This document concerns a Nudix domain protein from Rhodobacterales.

Target sequence: MIKQLPISIPGARKGDVRSQFAALCYRVRRGKVQVLLITSRGSKRWIVPKGWPMNGQTPAKAALQEAWEEAGVTGRSVGGCLGVYSYDKTLPDKQVIPVVVLLYPVEVKALAKKFPEAGQRRRKWVSRKKAMKMVSEPELGRLIRDFDPRAGVTPDKNGAA

Starting binder sequence: EKTPEEMRRGIGRLYERFRELAAEEGIPVAPGDTSTDAGLERTLRRFYRVLARAYREDPERGSRIATELMKDPDVEAVYVEVMVQAQ

Modelled complex:
């Protein structure tokens, strides 16, 4: 009788868990993978660009949009979810909830000088090993360590490389 | 996929995969019920509650479960749709 996905789950956001989408922004230079880290605005910790879900966008597109807004990244989405990490968020009422973050790869074409959050965060290109040591979440560090955008091509096409 | 029936079946698959992964991590989760609207709501609330607890107790375990869960693109799509609507 009731229509629908009873998609509305009252209070779920307040008492359980919330989700964000994050961008693992990368480039390949001289055969080496570098990733882009940014500082959080509050505690100045090294993180990847991330944000809440956006209506009408896929998670990969939402991650790419956050990479633009927070880090000035222009580029493209290159595949599906790499994995999941989490952090704790303190809500205005002092309740602490886990935020579950889905990570998506973004191939960077360029970094803009003018973008929505320019001047609010530092940004830095680092190796995967260094990024793993810089981020606070062990799970994110492992996802970065294991990320290899050069893999997955057929051996025939990569011959000498 | 976007029909109510497709979404209901998708939530069933999401929940059952979650149960398998949680059990592998030592977290028993009761069977879900997606045959009625009331059952579906209880099933989704249990999913969120157990996932949140797994993260609070051991973030690495929570992340292992969630990462494996998201390896299936169909399951990922259902999870995202549910979370978008809940948030």
């Amino acid at each position: 009788m009731i229509k629908q996905l009873p998609i509305s789950i009252p209070g779920a956001r307040k008492g359980d868990v919330r989700s964000q989408f994050a961008a693992l922004c990368y480039r390949v230079r001289r055969g080496k993978v570098q990733v882009l880290l940014i500082t959080s605005r509050g505690s100045k910790r090294w993180i990847v660009p991330k944000g809440w879900p956006m209506n009408g966008q896929t998670p990969a597109k939402a991650a790419l949009q956050e990479a633009w807004e927070e880090a000035g990244v222009t580029g493209r989405s290159v595949g599906g979810c790499l994995g999941v990490y989490s952090y704790d968020k303190t809500l205005p009422d002092k309740q602490v909830i886990p935020v579950v973050v889905l990570l998506y790869p973004v191939e960077v074409k360029a970094l803009a000088k003018k973008f929505p959050e320019a001047g609010q965060r530092r940004r830095k290109w680092v190796s995967r090993k260094k990024a793993m040591k810089m981020v606070s979440e062990p799970e994110l560090g492992r996802l970065i360590r294991d990320f290899d955008p050069r893999a997955g091509v057929t051996p025939d096409k990569n011959g000498a490389a | 996929e976007k029909t109510p029936e497709e979404m209901r079946r998708g939530i069933g698959r999401l929940y059952e995969r979650f149960r398998e992964l949680a059990a592998e991590e030592g977290i028993p989760v009761a069977p879900g019920d997606t045959s009625t609207d009331a059952g579906l709501e209880r099933t989704l609330r249990r999913f969120y509650r157990v996932l949140a607890r797994a993260y609070r107790e051991d973030p690495e375990r929570g992340s292992r479960i969630a990462t494996e869960l998201m390896k299936d693109p169909d399951v990922e799509a259902v999870y995202v749709e549910v979370m978008v609507q809940a948030q």

Every effect on binding described here comes from computation, as do the structures; none has been measured.

### Round 1: Q85N

Q85N, on binder helix 4, leaves predicted binding about where it was, so the starting design remains the running best. Gln85 only grazes Leu5 and Ile7 of the target, and the shorter Asn85 makes no steady contact with it. Both side chains are polar, and the old one had little hold to lose, which probably explains the small effect.

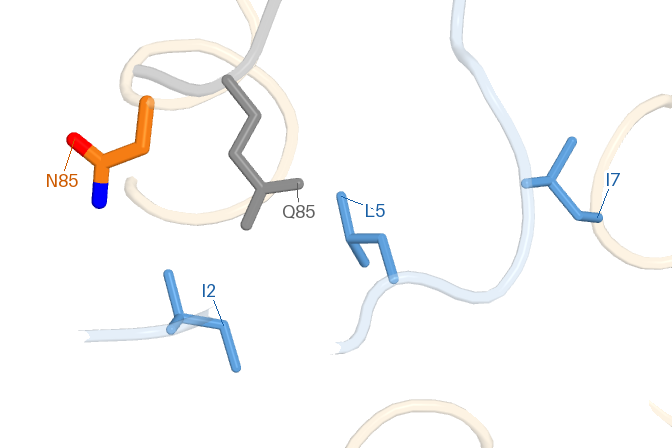
Close-up of Q85N, with the old side chain in gray, the new one in orange and target residues Ile2, Leu5 and Ile7 in blue. In every panel, a dashed line is a polar contact in that particular model; the description keeps to bonds found in a majority of the models.

### Round 2: P59I + A86G

P59I at helix 3 and A86G near the end of helix 4 are made together, and the pair is predicted to weaken binding. The running best is unchanged. Pro59 lies loosely near the target's Ser86 and Glu139, while Ile59 rests firmly against Ser86. At the other site, the backbone of Ala86 hydrogen-bonds to the target's Arg13, and Gly86 has no steady partner. The binder also shifts on the target. Glycine makes a helix end more flexible, which may contribute, but the pair cannot be separated.

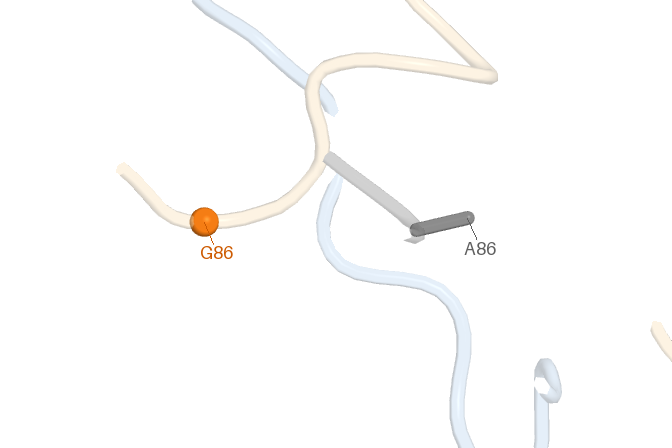
Close-up of A86G, with the old binder laid onto the new pose and no target residue close enough to be drawn.

### Round 3: A52G

A52G, in the middle of helix 2, ranks higher than the running best in the predictions and is carried forward. Ala52 sits against the target's Asp16; Gly52 merely brushes Val17 and Pro98. Elsewhere, the binder's Met7 now reaches Ile7, and its Leu44 and Arg45 both settle against Pro10. There are losses too: Thr67 gives up its contact with Gly83 and its hydrogen bond to the backbone of Val84, and Glu76 no longer rests on Tyr104. A plausible reading is that the smaller residue lets helix 2 sit better against the target, at some cost along helices 3 and 4.

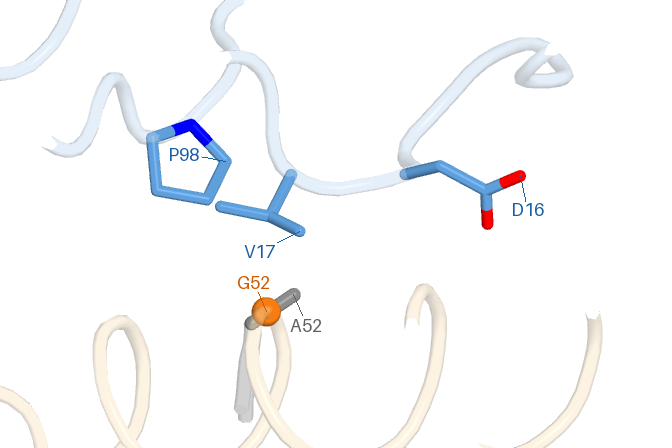
Close-up of A52G with target residues Asp16, Val17 and Pro98.

### Round 4: E60Q

E60Q, on helix 3, makes no clear difference to predicted binding, and the A52G design stays as the running best. Glu60 lies close to the target's Glu139, two negative charges side by side. Gln60 removes that clash of charge but only skims Pro138 and Glu139. Away from the site, Glu76 regains its contact with Tyr104, while Gln87 loses Pro53. Relief from repulsion may simply be too small, or too well balanced by other changes, to show.

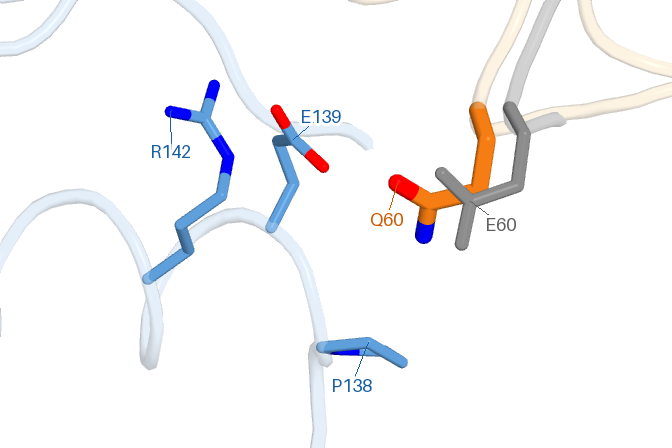
Close-up of E60Q with target residues Pro138, Glu139 and Arg142.

### Round 5: E76W

With E76W, on helix 4, the predicted effect is close to neutral, and the mutation is not kept. Glu76 rests on the target's Cys81 and hydrogen-bonds to Tyr104. Trp76 gives up both and lies instead against Val84 and Leu102. Its neighbors rearrange: Met70 trades Val84 for Cys81 and Gly83, Tyr79 loses its packing on Ser19, and Val80 loses Phe21. The large aromatic ring suits the greasy residues it meets, but that gain is probably offset by the lost hydrogen bond and the disturbed neighbors.

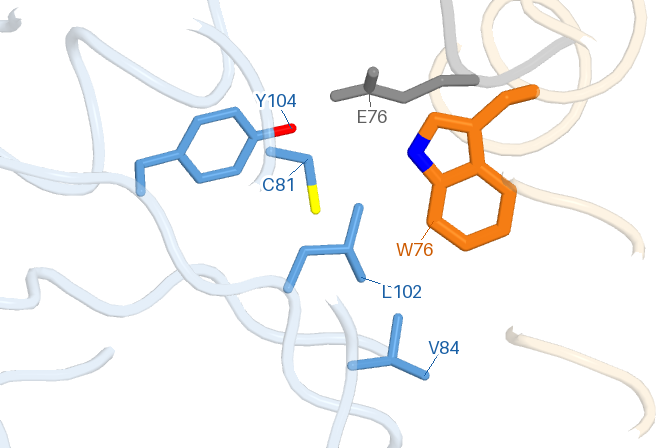
Close-up of E76W with target residues Cys81, Val84, Leu102 and Tyr104.

### Round 6: Y48R + Q87R

Y48R on helix 2 and Q87R at the chain's end are predicted, as a pair, to diminish binding, and the running best stands. Tyr48 lies against the target's Pro10, Ala12 and Asp16 and hydrogen-bonds to the backbone of Pro10; Arg48 keeps only a hydrogen bond to the backbone of Gly11. Gln87 touches Arg18 and Pro53 and hydrogen-bonds to the backbone of Ser19, whereas Arg87 just grazes Ala12. The pose moves, and Arg45 loses its holds on Pro10 and Gly11. New positive charge near Arg13 and Arg18 is a likely handicap, though the share of each mutation is unknown.

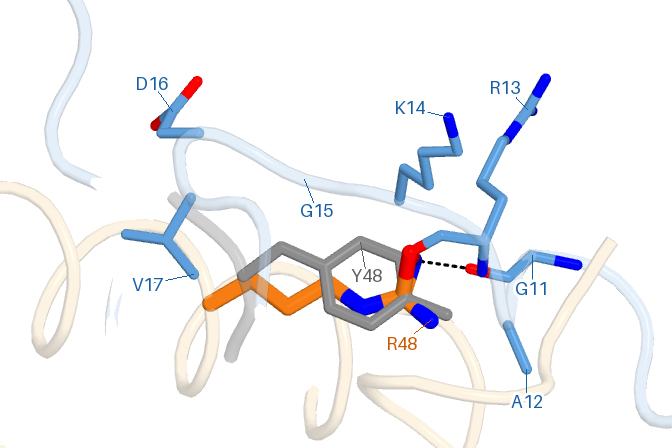
Close-up of Y48R with target residues Gly11, Ala12, Arg13, Lys14, Gly15, Asp16 and Val17.

### Round 7: P4V + L51A

P4V on helix 1 and L51A on helix 2 together rank lower than the running best in the predictions, and neither is kept. Pro4 hovers near the target's Leu5, Pro6 and Ile7, and Val4 makes firmer contact with Pro6. Leu51 sits against Val17, but Ala51 is too short to hold any steady contact. Tyr48 also loses Ala12 and Asp16, while Ser63 and Thr67 gain contacts on the helix 3 side. Losing a greasy side chain beside Val17 is a reasonable suspect, but no round tests it alone.

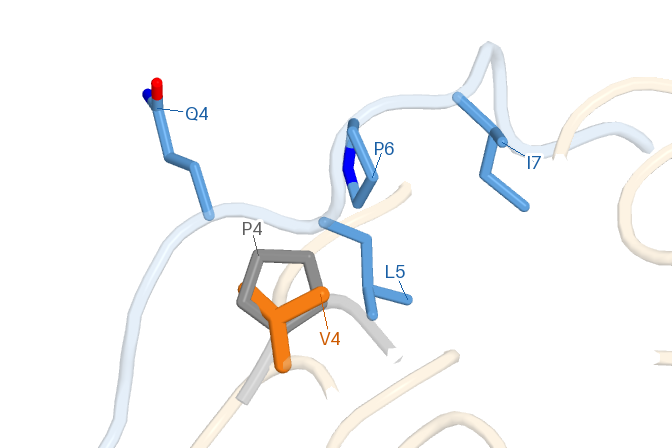
Close-up of P4V with target residues Gln4, Leu5, Pro6 and Ile7.

### Round 8: Y48I + Y79S

Y48I on helix 2 and Y79S on helix 4 are predicted to destabilize the complex severely. The running best does not change. In that design Tyr48 covers the target's Pro10, Ala12 and Asp16 and hydrogen-bonds to the backbone of Pro10, while Tyr79 rests on Ser19 and Leu102 and hydrogen-bonds to Ser19. For the double mutant, the model settles on no reliable arrangement, so there are no new contacts to compare. Both changes remove an aromatic ring, which may be the common problem, but the blame cannot be divided.

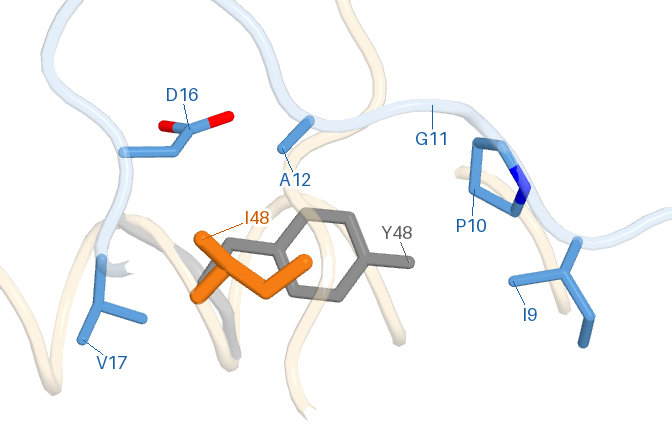
Close-up of Y48I, with the variant laid onto the earlier design's pose, and target residues Ile9, Pro10, Gly11, Ala12, Asp16 and Val17.

### Round 9: E60L

The predicted effect of E60L, on helix 3, is negative, and the mutation is dropped. Glu60 sits near the like-charged Glu139 of the target; Leu60 removes the repulsion and lies directly against Glu139. More contact does not help here, perhaps because a greasy side chain is a poor partner for a charged one. The near-neutral result for polar Gln60 fits that view.

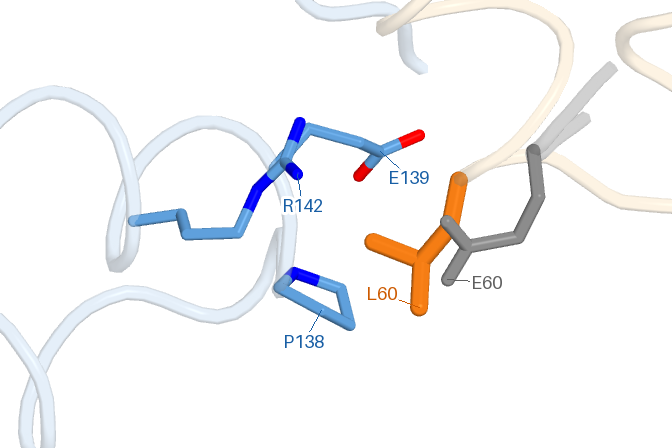
Close-up of E60L with target residues Pro138, Glu139 and Arg142.

### Round 10: S63A + A86V

S63A on helix 3 and A86V near the end of helix 4 are together predicted to weaken binding greatly, so the running best is retained. Ala63 still touches the target's Glu139, as Ser63 does. Ala86 shares a backbone-to-backbone hydrogen bond with the target's Ala12; Val86 lacks it and presses on Gly11 and Ala12 instead. Tyr48 also loses Ala12, and Met70 loses Val84. The bulkier Val86 may crowd this spot, but the pair leaves that unproven.

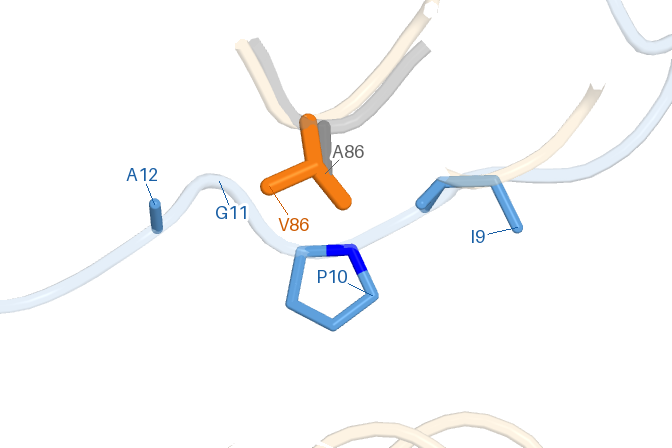
Close-up of A86V with target residues Ile9, Pro10, Gly11 and Ala12.

### Round 11: R49K

R49K, on helix 2, is predicted to leave binding essentially unaltered, and it is not carried forward. Arg49 lies near the target's Arg13, where like charges face each other, and Lys49 lightly touches Asp16. Positive charge is preserved, which probably accounts for the small change.

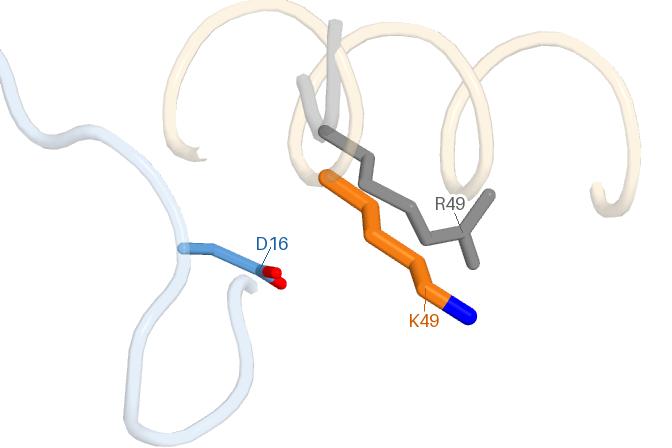
Close-up of R49K with target residue Asp16.

### Round 12: Y79F

Y79F, on helix 4, is predicted to weaken binding drastically, and the running best keeps Tyr79. The mutation removes only a hydroxyl group. Yet Tyr79 hydrogen-bonds to the target's Ser19 and rests on Ser19 and Leu102, while Phe79 holds no steady contact at all. Small gains by Met70 on Cys81 and Met83 on Val17 do not compensate. The ring alone is evidently not enough in the model; the polar group appears to anchor it.

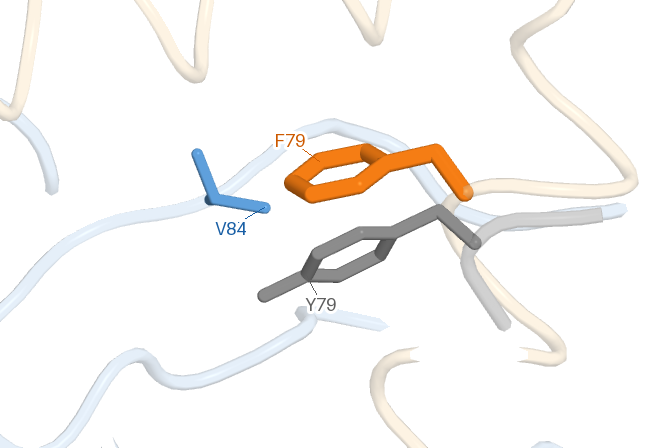
Close-up of Y79F, with the old binder laid onto the new pose, and target residue Val84.

### Round 13: Q87L

Q87L, at the binder's end, is predicted to diminish binding and is set aside. Gln87 touches the target's Arg18 and Pro53 and hydrogen-bonds to the backbone of Ser19; Leu87 keeps only Pro53. Thr67 and Met70 gain contacts, but Arg45 and Tyr48 lose theirs with Pro10. A greasy side chain cannot replace the hydrogen bond, a likely part of the cost.

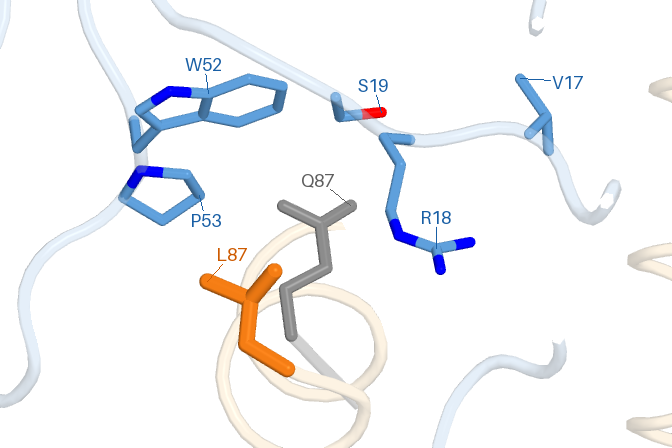
Close-up of Q87L with target residues Val17, Arg18, Ser19, Trp52 and Pro53.

### Round 14: T67I

T67I, on helix 3, ranks far lower than the running best in the predictions and is not kept. Thr67 only skims the target's Val84, whereas Ile67 sits firmly against it. Locally that looks favorable, so the contact itself does not explain the result. The losses lie elsewhere: Tyr48's hydrogen bond to the backbone of Pro10, and Gln87's holds on Arg18 and Ser19. The bulkier side chain may disturb how the whole binder sits.

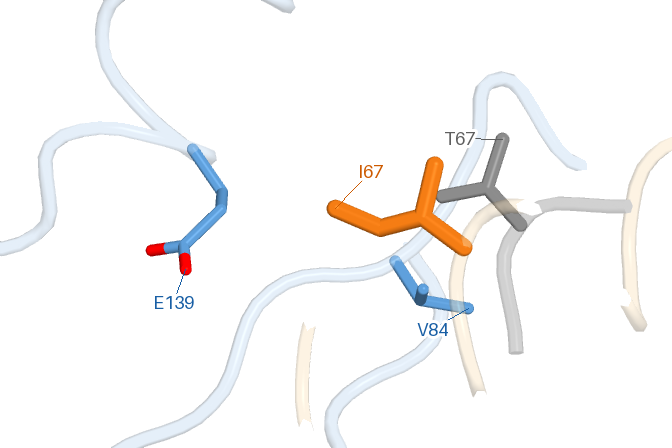
Close-up of T67I with target residues Val84 and Glu139.

### Round 15: E76Q + E81I

E76Q and E81I, both on helix 4, are together predicted to boost binding, and the pair joins the running best. Glu76 rests on the target's Cys81 and hydrogen-bonds to Tyr104. Gln76 keeps Cys81 and adds Leu102, though the hydrogen bond is no longer seen. Neither Glu81 nor Ile81 has a steady target contact. Less negative charge on the binder may help, but the contacts do not settle which mutation matters.

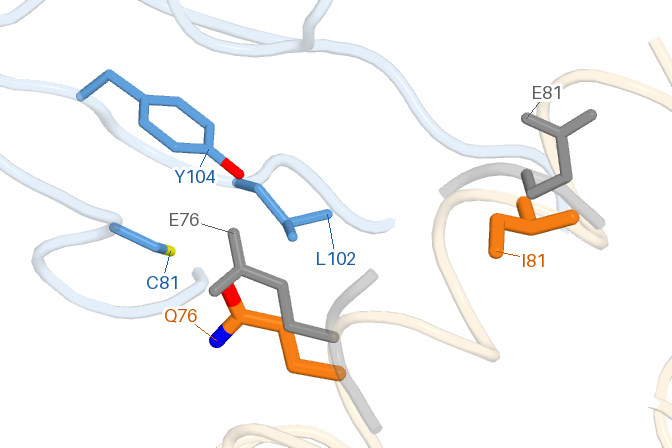
Close-up of E76Q and E81I with target residues Cys81, Leu102 and Tyr104.

### Round 16: Y55F

Y55F, on helix 2, is predicted to strengthen binding, and it enters the running best. Tyr55 lies against the target's Ser86, Pro98 and Val100; Phe55 keeps Ser86 and Val100. On helix 3, Glu60 gains a backbone hydrogen bond to Glu139, Ser63 one to the backbone of Val84, and Ala66 a contact with Val84. In exchange, Tyr48 loses a backbone pairing with Val17, and Gln76 loses Cys81 and Leu102. Tyr55's hydroxyl has no hydrogen bond to the target, so a purely greasy ring probably suits this spot better.

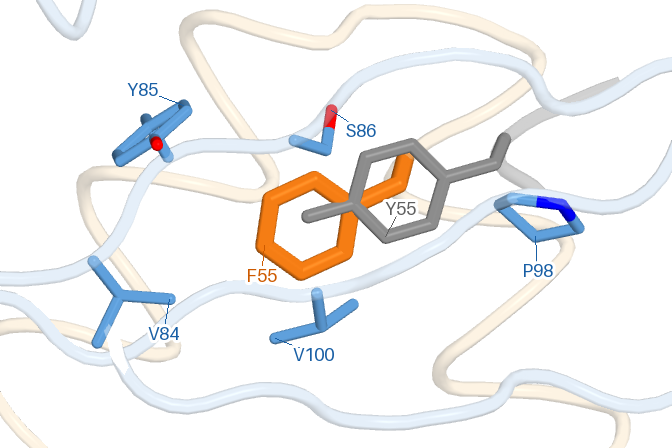
Close-up of Y55F with target residues Val84, Tyr85, Ser86, Pro98 and Val100.

### The final design

The overall best design carries A52G, Y55F, E76Q and E81I, and is predicted to bind far better than the starting design.

Final binder sequence: EKTPEEMRRGIGRLYERFRELAAEEGIPVAPGDTSTDAGLERTLRRFYRVLGRAFREDPERGSRIATELMKDPDVQAVYVIVMVQAQ

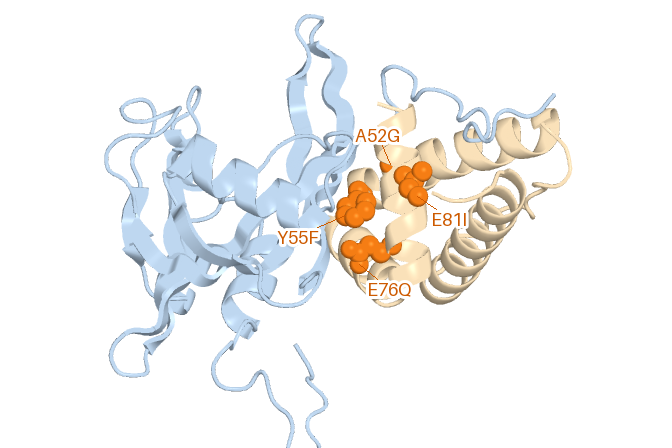
The whole final complex, with the target in pale blue, the binder in pale orange and the side chains that differ from the start as orange spheres.

### What this target wants from a binder

The predictions favor a tyrosine at position 79 above all: it needs both its ring and its hydroxyl, to meet Ser19 and Leu102 of the target. Tyr48, beside Pro10, Ala12 and Asp16, also looks valuable, although both of its replacements were tried alongside another mutation. Position 55 favors a greasy aromatic ring against Ser86 and Val100, and position 52 favors glycine.

At position 87, glutamine does better than leucine, and probably better than arginine, by reaching the backbone of Ser19. Position 67 favors threonine over bulkier isoleucine. Position 60, near Glu139, accepts a polar side chain but not a greasy one. Alanine seems the safest choice at position 86, since both glycine and valine appear in weaker pairs, and Leu51 is best kept beside Val17, with the same doubt.

Positions 49 and 85 tolerate the similar residues tried there. Position 76 is flexible too, with glutamine part of a favorable pair. What to avoid is filling space for its own sake: at positions 60 and 67, firmer greasy contact accompanies weaker predicted binding.